The binder covers a patch of a DUF7793 domain-containing protein from a Bacteroidota bacterium, where a loop near the N-terminus, short stretches of strand and the end of a helix come together. The patch mixes hydrophobic side chains with polar groups and accessible backbone. The binder is a nanobody (VHH) of 119 residues, numbered sequentially along the chain rather than by an antibody scheme. All structures and binding outcomes described here are computed, and none has been measured.

Target sequence: MEIKQHKVQIKHSEIFLDEEGILWLVPDADADIDLEEVKACYDTYEKMGFNKDNKVLQIIDIKGSASLTKEARDFAVANGSKFFLASAVISNNLSVRLIVNFFNLFYKSQPVPFKMFDSEENAKKWLRKFLQ

Starting binder sequence: QVQLAETGGGLVQPGGARTLSCAASESVRSLFAMGWYRQAPGKPRELVAEIWKSGGTNYGDSLKGRFTISRDNAANTVNLQMNNLAPEDTALYYCNAALQRNHKLSNYWGQGTQVTVSS

Predicted complex (target, then binder):
């Protein structure tokens, strides 16, 4: 049984680390994620001690339909490289796939590798490539 | 290897208070967090409270306010103050130190100290 460690509940999201030290962000299934929510998540990553010199691998586990406001998306793009070596989205939802594809088209030059997967196993295989 | 020594467990009356203490055997340079987890019979181990290297604290659901974690300056010791204890708080309390090396976490656990709240 995998233990969720260092679990923090934000208003619409759960953050924890798994036994491999991967940081999970799990939004509520039908959440509308606004700037306030993203800032609270990022404050948590900072309090955990993650920064440009101490980065972490991320999984974003989207269990249903979730949305980001434009302001939230822009903030995440501008600030994500402070915390993450790479970020994997787990979802089987078509609307999430379209959002991820749109993100990759419009934010091509952002420095955090970002990719969608349909399984935890494949996401983790990809993420481990960034550990050197 | 880091060794963790818990003290402060025992029998306590409902409404009572108790302080648990955990000392690490050596200074921990790679520390991510130190804190307390608990496990009641038939239940999974759950977070009680932790303090991150940065000084930020994190508490299990509905425990903030009754439980307070603190860290002694210059010591590898964390203390858990527990107030207004109820039978539901009966559990084996484990000290945990999580160390971060090469972007991975390693966990060290104490043997656990029993806290029993009698009715």
């Amino acid at each position: 049984m995998e233990i969720k460690q260092h679990k923090v509940q934000i208003k619409h999201s759960e953050i924890f680390l798994d036994e491999e030290g991967i940081l999970w962000l799990v939004p509520d299934a039908d959440a509308d994620i606004d700037l306030e929510e993203v800032k609270a998540c990022y404050d948590t990553y900072e309090k955990m001690g993650f920064n440009k010199d101490n980065k972490v691998l991320q999984i974003i586990d989207i269990k249903g339909s979730a949305s980001l406001t434009k302001e939230a998306r822009d903030f995440a793009v501008a600030n994500g490289s402070k915390f993450f070596l790479a970020s994997a989205v787990i979802s089987n939802n078509l609307s999430v796939r379209l959002i991820v594809n749109f993100f990759n088209l419009f934010y091509k030059s952002q420095p955090v590798p970002f990719k969608m997967f349909d399984s935890e196993e494949n996401a983790k295989k990809w993420l481990r490539k960034f550990l050197q | 290897q880091v060794q963790l020594a818990e003290t402060g467990g025992g029998l306590v009356q409902p409404g009572g208070a108790r302080t648990l203490s955990c000392a690490a055997s050596e200074s921990v340079r790679s520390l991510f967090a130190m804190g307390w987890y608990r496990q009641a019979p038939g239940k999974p181990r759950e977070l009680v409270a932790e303090i991150w290297k940065s000084g930020g604290t994190n508490y299990g659901d509905s425990l903030k306010g009754r439980f307070t974690i603190s860290r002694d300056n210059a010591a590898n010791t964390v203390n858990l103050q527990m107030n207004n204890l109820a039978p539901e708080d009966t559990a084996l309390y484990y000290c945990n130190a999580a160390l971060q090396r090469n972007h991975k976490l390693s966990n060290y656990w104490g043997q656990g100290t029993q806290v029993t709240v009698s009715s």

In the starting model, CDR1 of the binder meets hydrophobic residues of the target, including L17, M48 and F50. CDR2 lies against the target's H6 to V8 loop and the helix end at K47 and M48, while CDR3 reaches Q5, L17, N54, K55 and L131, among others. Each mutant is built on the best design so far and compared with it. Mutations always refer to the binder.

F32I replaces a CDR1 phenylalanine that packs against the target's H6, L17, M48 and F50. The mutation is predicted to make the binder far less sticky toward the target. I32 loses H6 and only grazes the other residues. Elsewhere, the binder's S54 and A98 come to rest against target K47 and H6, respectively, but its Q100 loses a hydrogen bond to target N54. Isoleucine is hydrophobic, but it is shorter than phenylalanine and probably cannot fill the space that the flat ring occupies. The starting design is retained.

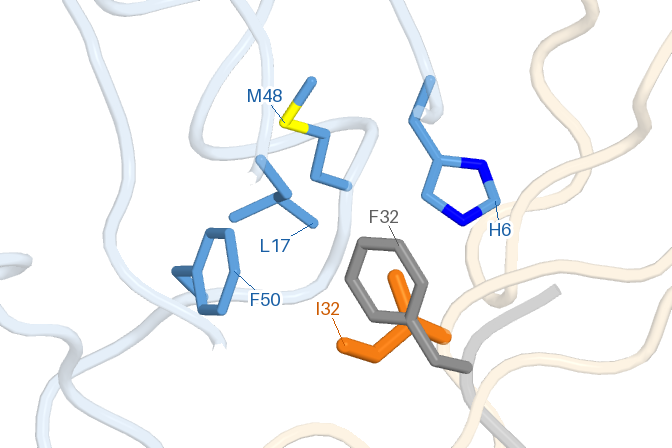
F32I is shown with target H6, L17, M48 and F50; in the close-ups, the old side chain is gray, the new one orange and the target's residues blue. In every panel, a dashed line is a polar contact in that particular model; the text counts only contacts that most of the models share.

W52F changes a CDR2 tryptophan that lies against the target's V8, K47 and M48. Predicted affinity improves. F52 keeps K47 and M48 and exchanges V8 for H6, and the backbone of the binder's T57 gains a hydrogen bond to target K47. A plausible reading is that the smaller ring preserves aromatic packing while letting CDR2 settle more comfortably against the helix end. This mutant becomes the best design so far, and W52F is carried forward.

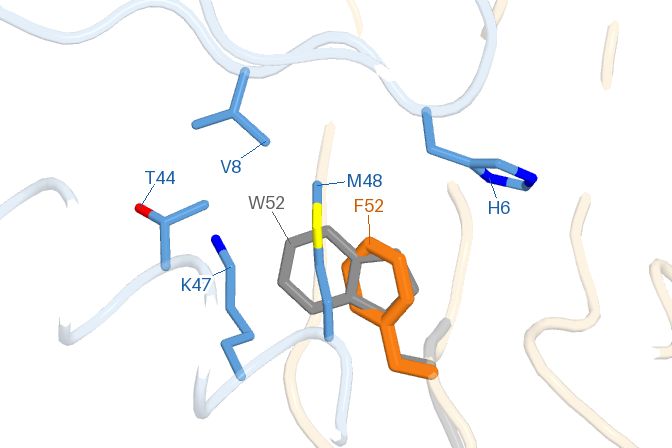
W52F is shown with target H6, V8, T44, K47 and M48.

F32I is next made on the W52F background, where the binder's F32 still packs against target H6, L17, M48 and F50. The mutant is predicted to perform far worse than the best design so far. No reliable bound arrangement emerges, so the contacts of I32 cannot be described. Seeing the same penalty in both backgrounds suggests that the ring at position 32 matters whichever aromatic residue occupies position 52. F32 stays.

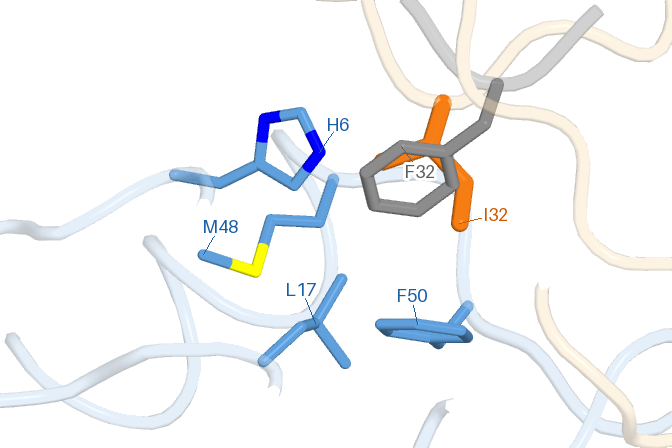
F32I on the W52F background is shown with target H6, L17, M48 and F50.

N58I replaces a CDR2 asparagine that hydrogen-bonds to the backbone of target K7. Modelled binding is diminished. I58 packs against target H6 and V8 but cannot form that bond, and the binder's T57 loses its backbone bond to target K47. The framework gains contacts: Y37 bonds to the target's H6 backbone, R45 rests on target I3, and D61 forms a salt bridge with target K7. These gains evidently do not compensate. The site may favor the particular size and polar geometry of asparagine over added hydrophobic surface, and N58 is kept.

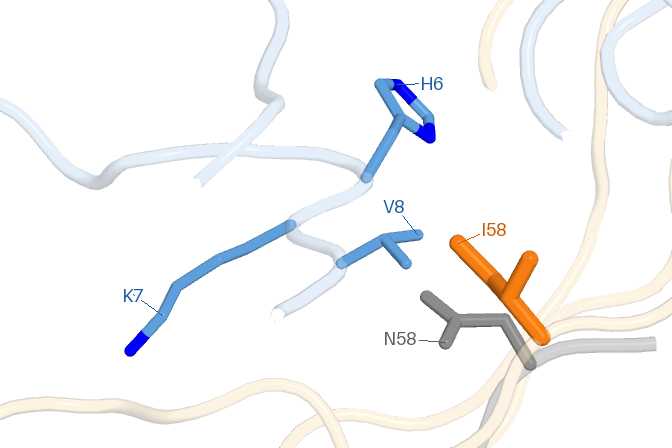
N58I is shown with target H6, K7 and V8.

L105G removes the side chain of a CDR3 leucine that rests on target L17. With this mutation in place, the binder is expected to hold the target far more loosely, and the prediction does not settle on a dependable complex. Glycine offers nothing in place of the leucine-to-leucine contact and also makes the backbone more flexible. Either effect could contribute, and this mutant does not separate them. L105 is retained.

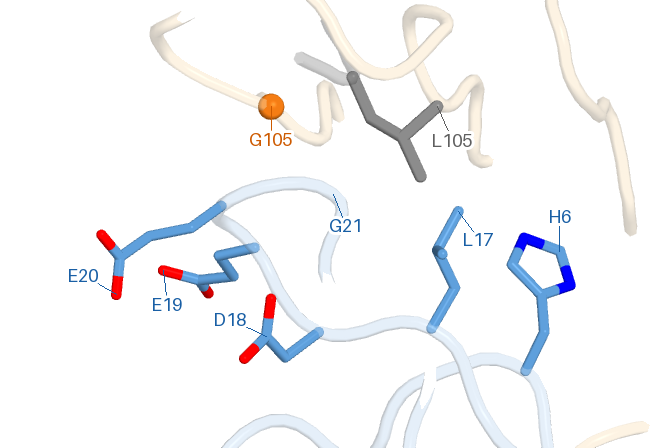
L105G is shown with target H6, L17, D18, E19, E20 and G21.

N58Q lengthens by one methylene group the CDR2 side chain that bonds to the backbone of target K7. The computed verdict is that the mutation is detrimental. Q58 still makes the hydrogen bond, so the contacts do not explain the loss. A longer, more flexible side chain may cost more to hold in place. Taken with N58I, the result suggests that the bond alone is not enough and that the compact shape of asparagine also counts. N58 again stays.

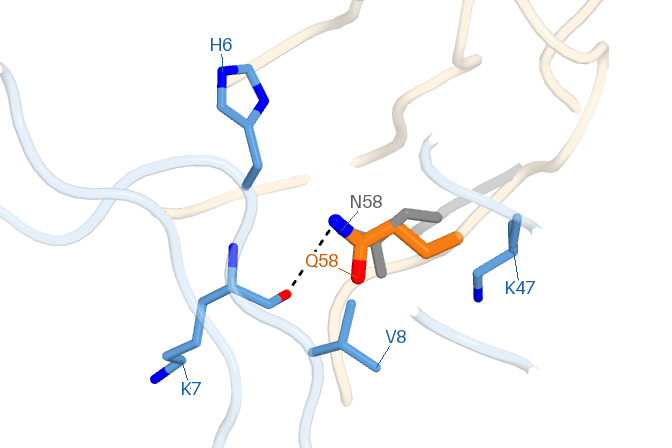
N58Q is shown with target H6, K7, V8 and K47.

N107R puts a long, positively charged side chain in place of a CDR3 asparagine that hydrogen-bonds to target Q5. The mutation renders the binder far less sticky in the prediction. No trustworthy binding geometry is obtained, which leaves the cause uncertain. Arginine may be too large to fit beside the target's N-terminal loop, and its charge may be unwelcome on a segment that already carries lysines. The mutation is dropped.

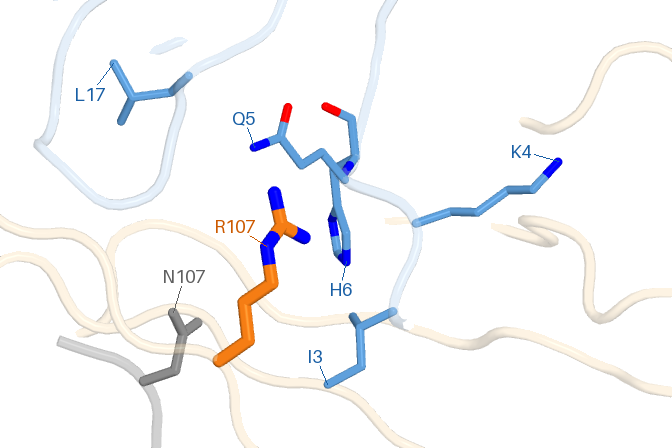
N107R is shown with target I3, K4, Q5, H6 and L17.

F52L substitutes an aliphatic side chain for the CDR2 ring that packs against target H6, K47 and M48. Predicted affinity is sharply reduced, and the binder can no longer be placed on the target with confidence. Phenylalanine is favored over both the larger tryptophan and the smaller leucine, so simply shrinking this residue is not what helps. The site appears to suit a flat aromatic face of moderate size. F52 is kept.

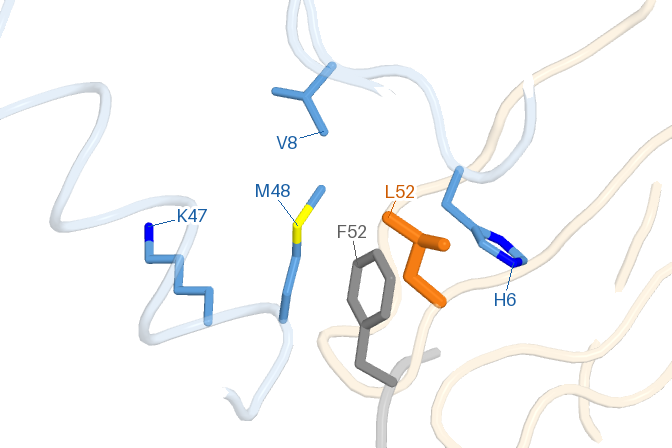
F52L is shown with target H6, V8, K47 and M48.

Q100R changes a CDR3 glutamine that hydrogen-bonds to target N54. In the computed comparison, this mutant performs better than the best design so far. R100 keeps the bond to N54, adds one to the backbone of target K55 and packs against target F50. Arginine probably suits this spot because its long side chain can lie along the aromatic ring while its guanidinium group donates hydrogen bonds beyond the reach of glutamine. The binder carrying W52F and Q100R becomes the best design so far.

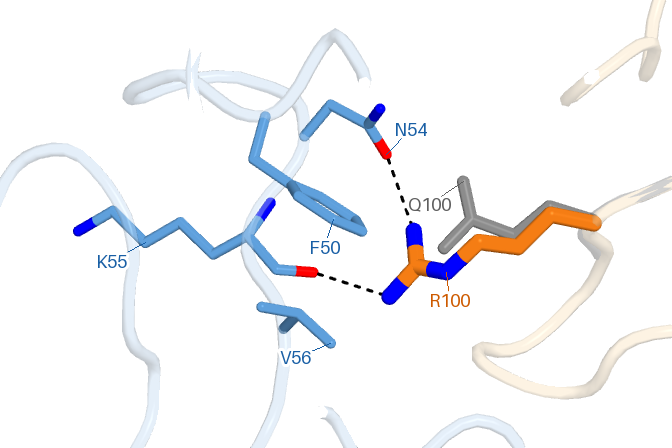
Q100R is shown with target F50, N54, K55 and V56.

K104R exchanges one positive side chain for another at a CDR3 position that only brushes target E20. Predicted binding is essentially preserved. R104 stays just as marginal to E20, and no salt bridge appears despite the opposite charges. The position seems too peripheral for the difference between lysine and arginine to matter. The mutation is not carried forward.

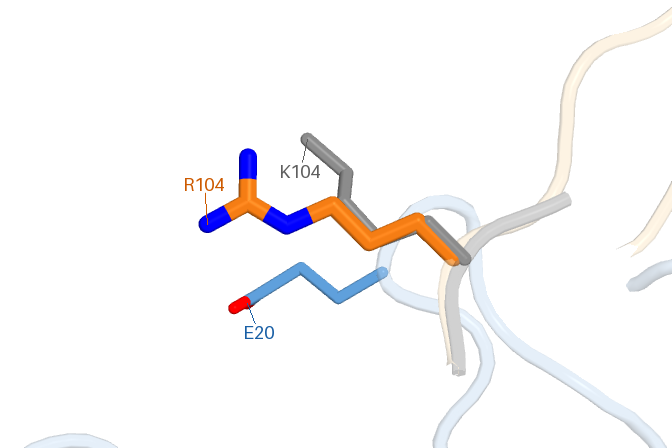
K104R is shown with target E20.

H103Y enlarges a CDR3 ring that packs against target L131. With tyrosine in place, the binder is expected to hold the target about as tightly as before. Y103 keeps L131 and also reaches target L85, but the extra packing brings no clear benefit. Either ring may be sufficient to cover this hydrophobic spot. H103 remains in the design.

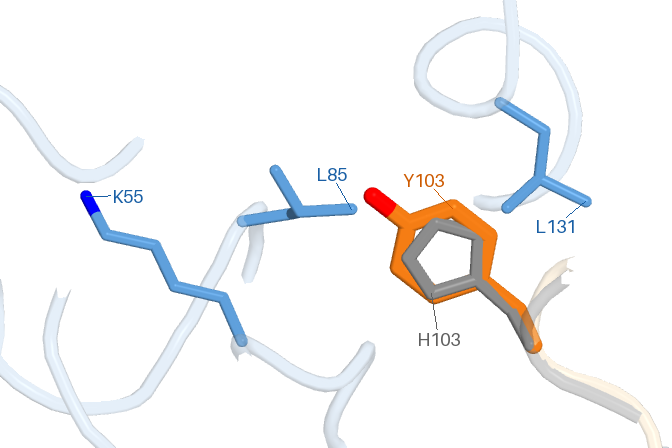
H103Y is shown with target K55, L85 and L131.

F32L places leucine at the CDR1 position where phenylalanine contacts target H6, L17, M48 and F50. The prediction judges the mutation detrimental. L32 packs only against H6, losing the hydrophobic cluster, while the binder's L105 picks up a contact with target G21. The penalty is milder than those of F32I, although the backgrounds differ. Neither aliphatic residue reproduces the packing of the ring, which supports the inference that this site needs the reach and breadth of phenylalanine. F32 is retained.

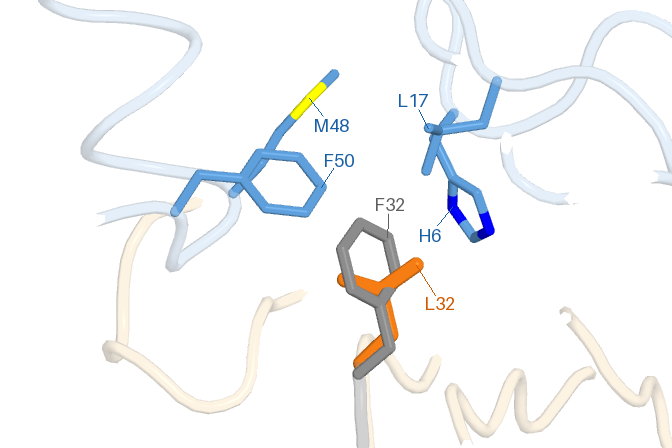
F32L is shown with target H6, L17, M48 and F50.

S54R replaces a small CDR2 serine that hydrogen-bonds to the backbone of target K47. The mutation leaves the modelled binder less sticky toward the target. R54 loses the bond and makes only glancing contact with target G49 and N51. A short hydroxyl side chain is probably well placed to meet the backbone at the helix end, whereas arginine extends past it and finds no comparable partner. The binder keeps S54.

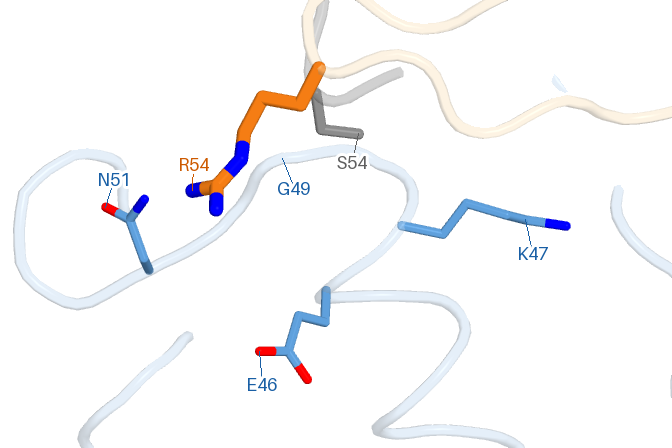
S54R is shown with target E46, K47, G49 and N51.

T57E introduces a negative charge at a CDR2 position whose own backbone hydrogen-bonds to target K47. Predicted affinity is about unchanged. E57 keeps the same bond and forms no salt bridge with the lysine. Because the contact runs through the binder's main chain, the identity of the side chain probably matters little. The mutation is not adopted.

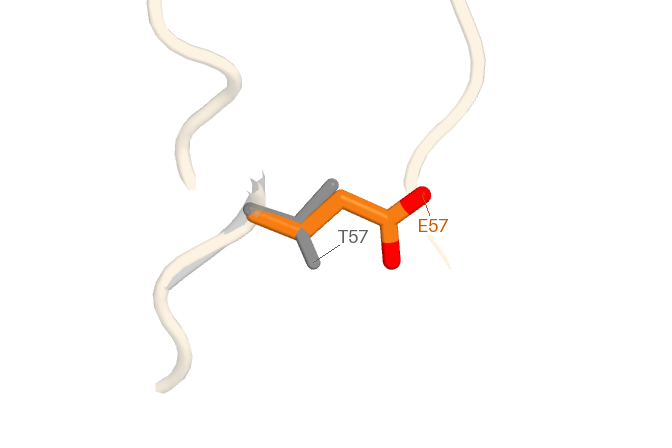
T57E is shown alone, as no target residue is close enough to be drawn.

A98G removes a methyl group in CDR3 that lies just within reach of target H6. The mutant is predicted to perform on par with the best design so far. G98 remains marginal to H6, and small shifts occur around it. The binder's A33 now packs against H6 while F52 no longer does, and its Y37 packs on target I3 and bonds to the H6 backbone. These changes may offset one another, and the methyl group itself appears to contribute little. A98 stays.

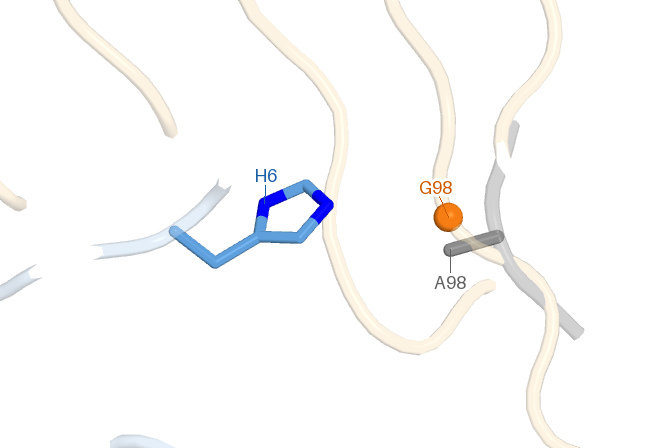
A98G is shown with target H6.

The best design overall carries W52F and Q100R. It is predicted to bind far better than the starting design, and its interface is modelled with confidence.

Final binder sequence: QVQLAETGGGLVQPGGARTLSCAASESVRSLFAMGWYRQAPGKPRELVAEIFKSGGTNYGDSLKGRFTISRDNAANTVNLQMNNLAPEDTALYYCNAALRRNHKLSNYWGQGTQVTVSS

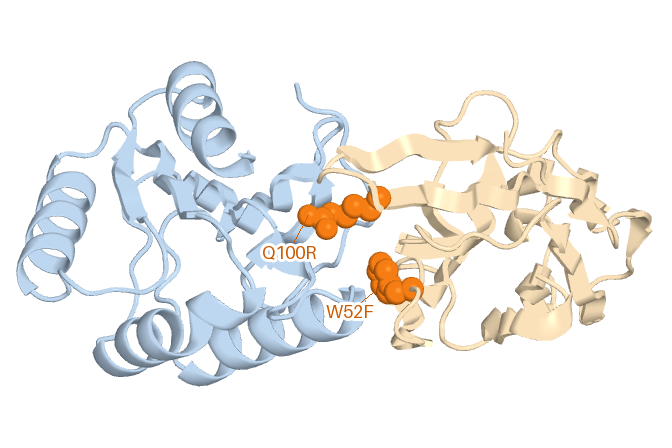
The whole final complex is shown with the target in pale blue, the binder in pale orange and the side chains that differ from the start as orange spheres.

For this target, the predictions favor a hydrophobic core built from phenylalanine at binder position 32, against target H6, L17, M48 and F50, and phenylalanine at position 52, against H6, K47 and M48. Leucine at position 105 adds packing on target L17. Around this core they favor short polar side chains: S54 for the target's K47 backbone, N58 for its K7 backbone and N107 for Q5. The binder's E50 also bonds to and packs against target H6, but its importance is untested. A long hydrogen-bond donor is favored at position 100, where arginine engages target F50, N54 and the K55 backbone. Positions 57, 98, 103 and 104 tolerate the substitutions tried, without predicted gain. The predictions argue against aliphatic replacements for either phenylalanine, glycine at 105, isoleucine or glutamine at 58, and arginine at 54 or 107.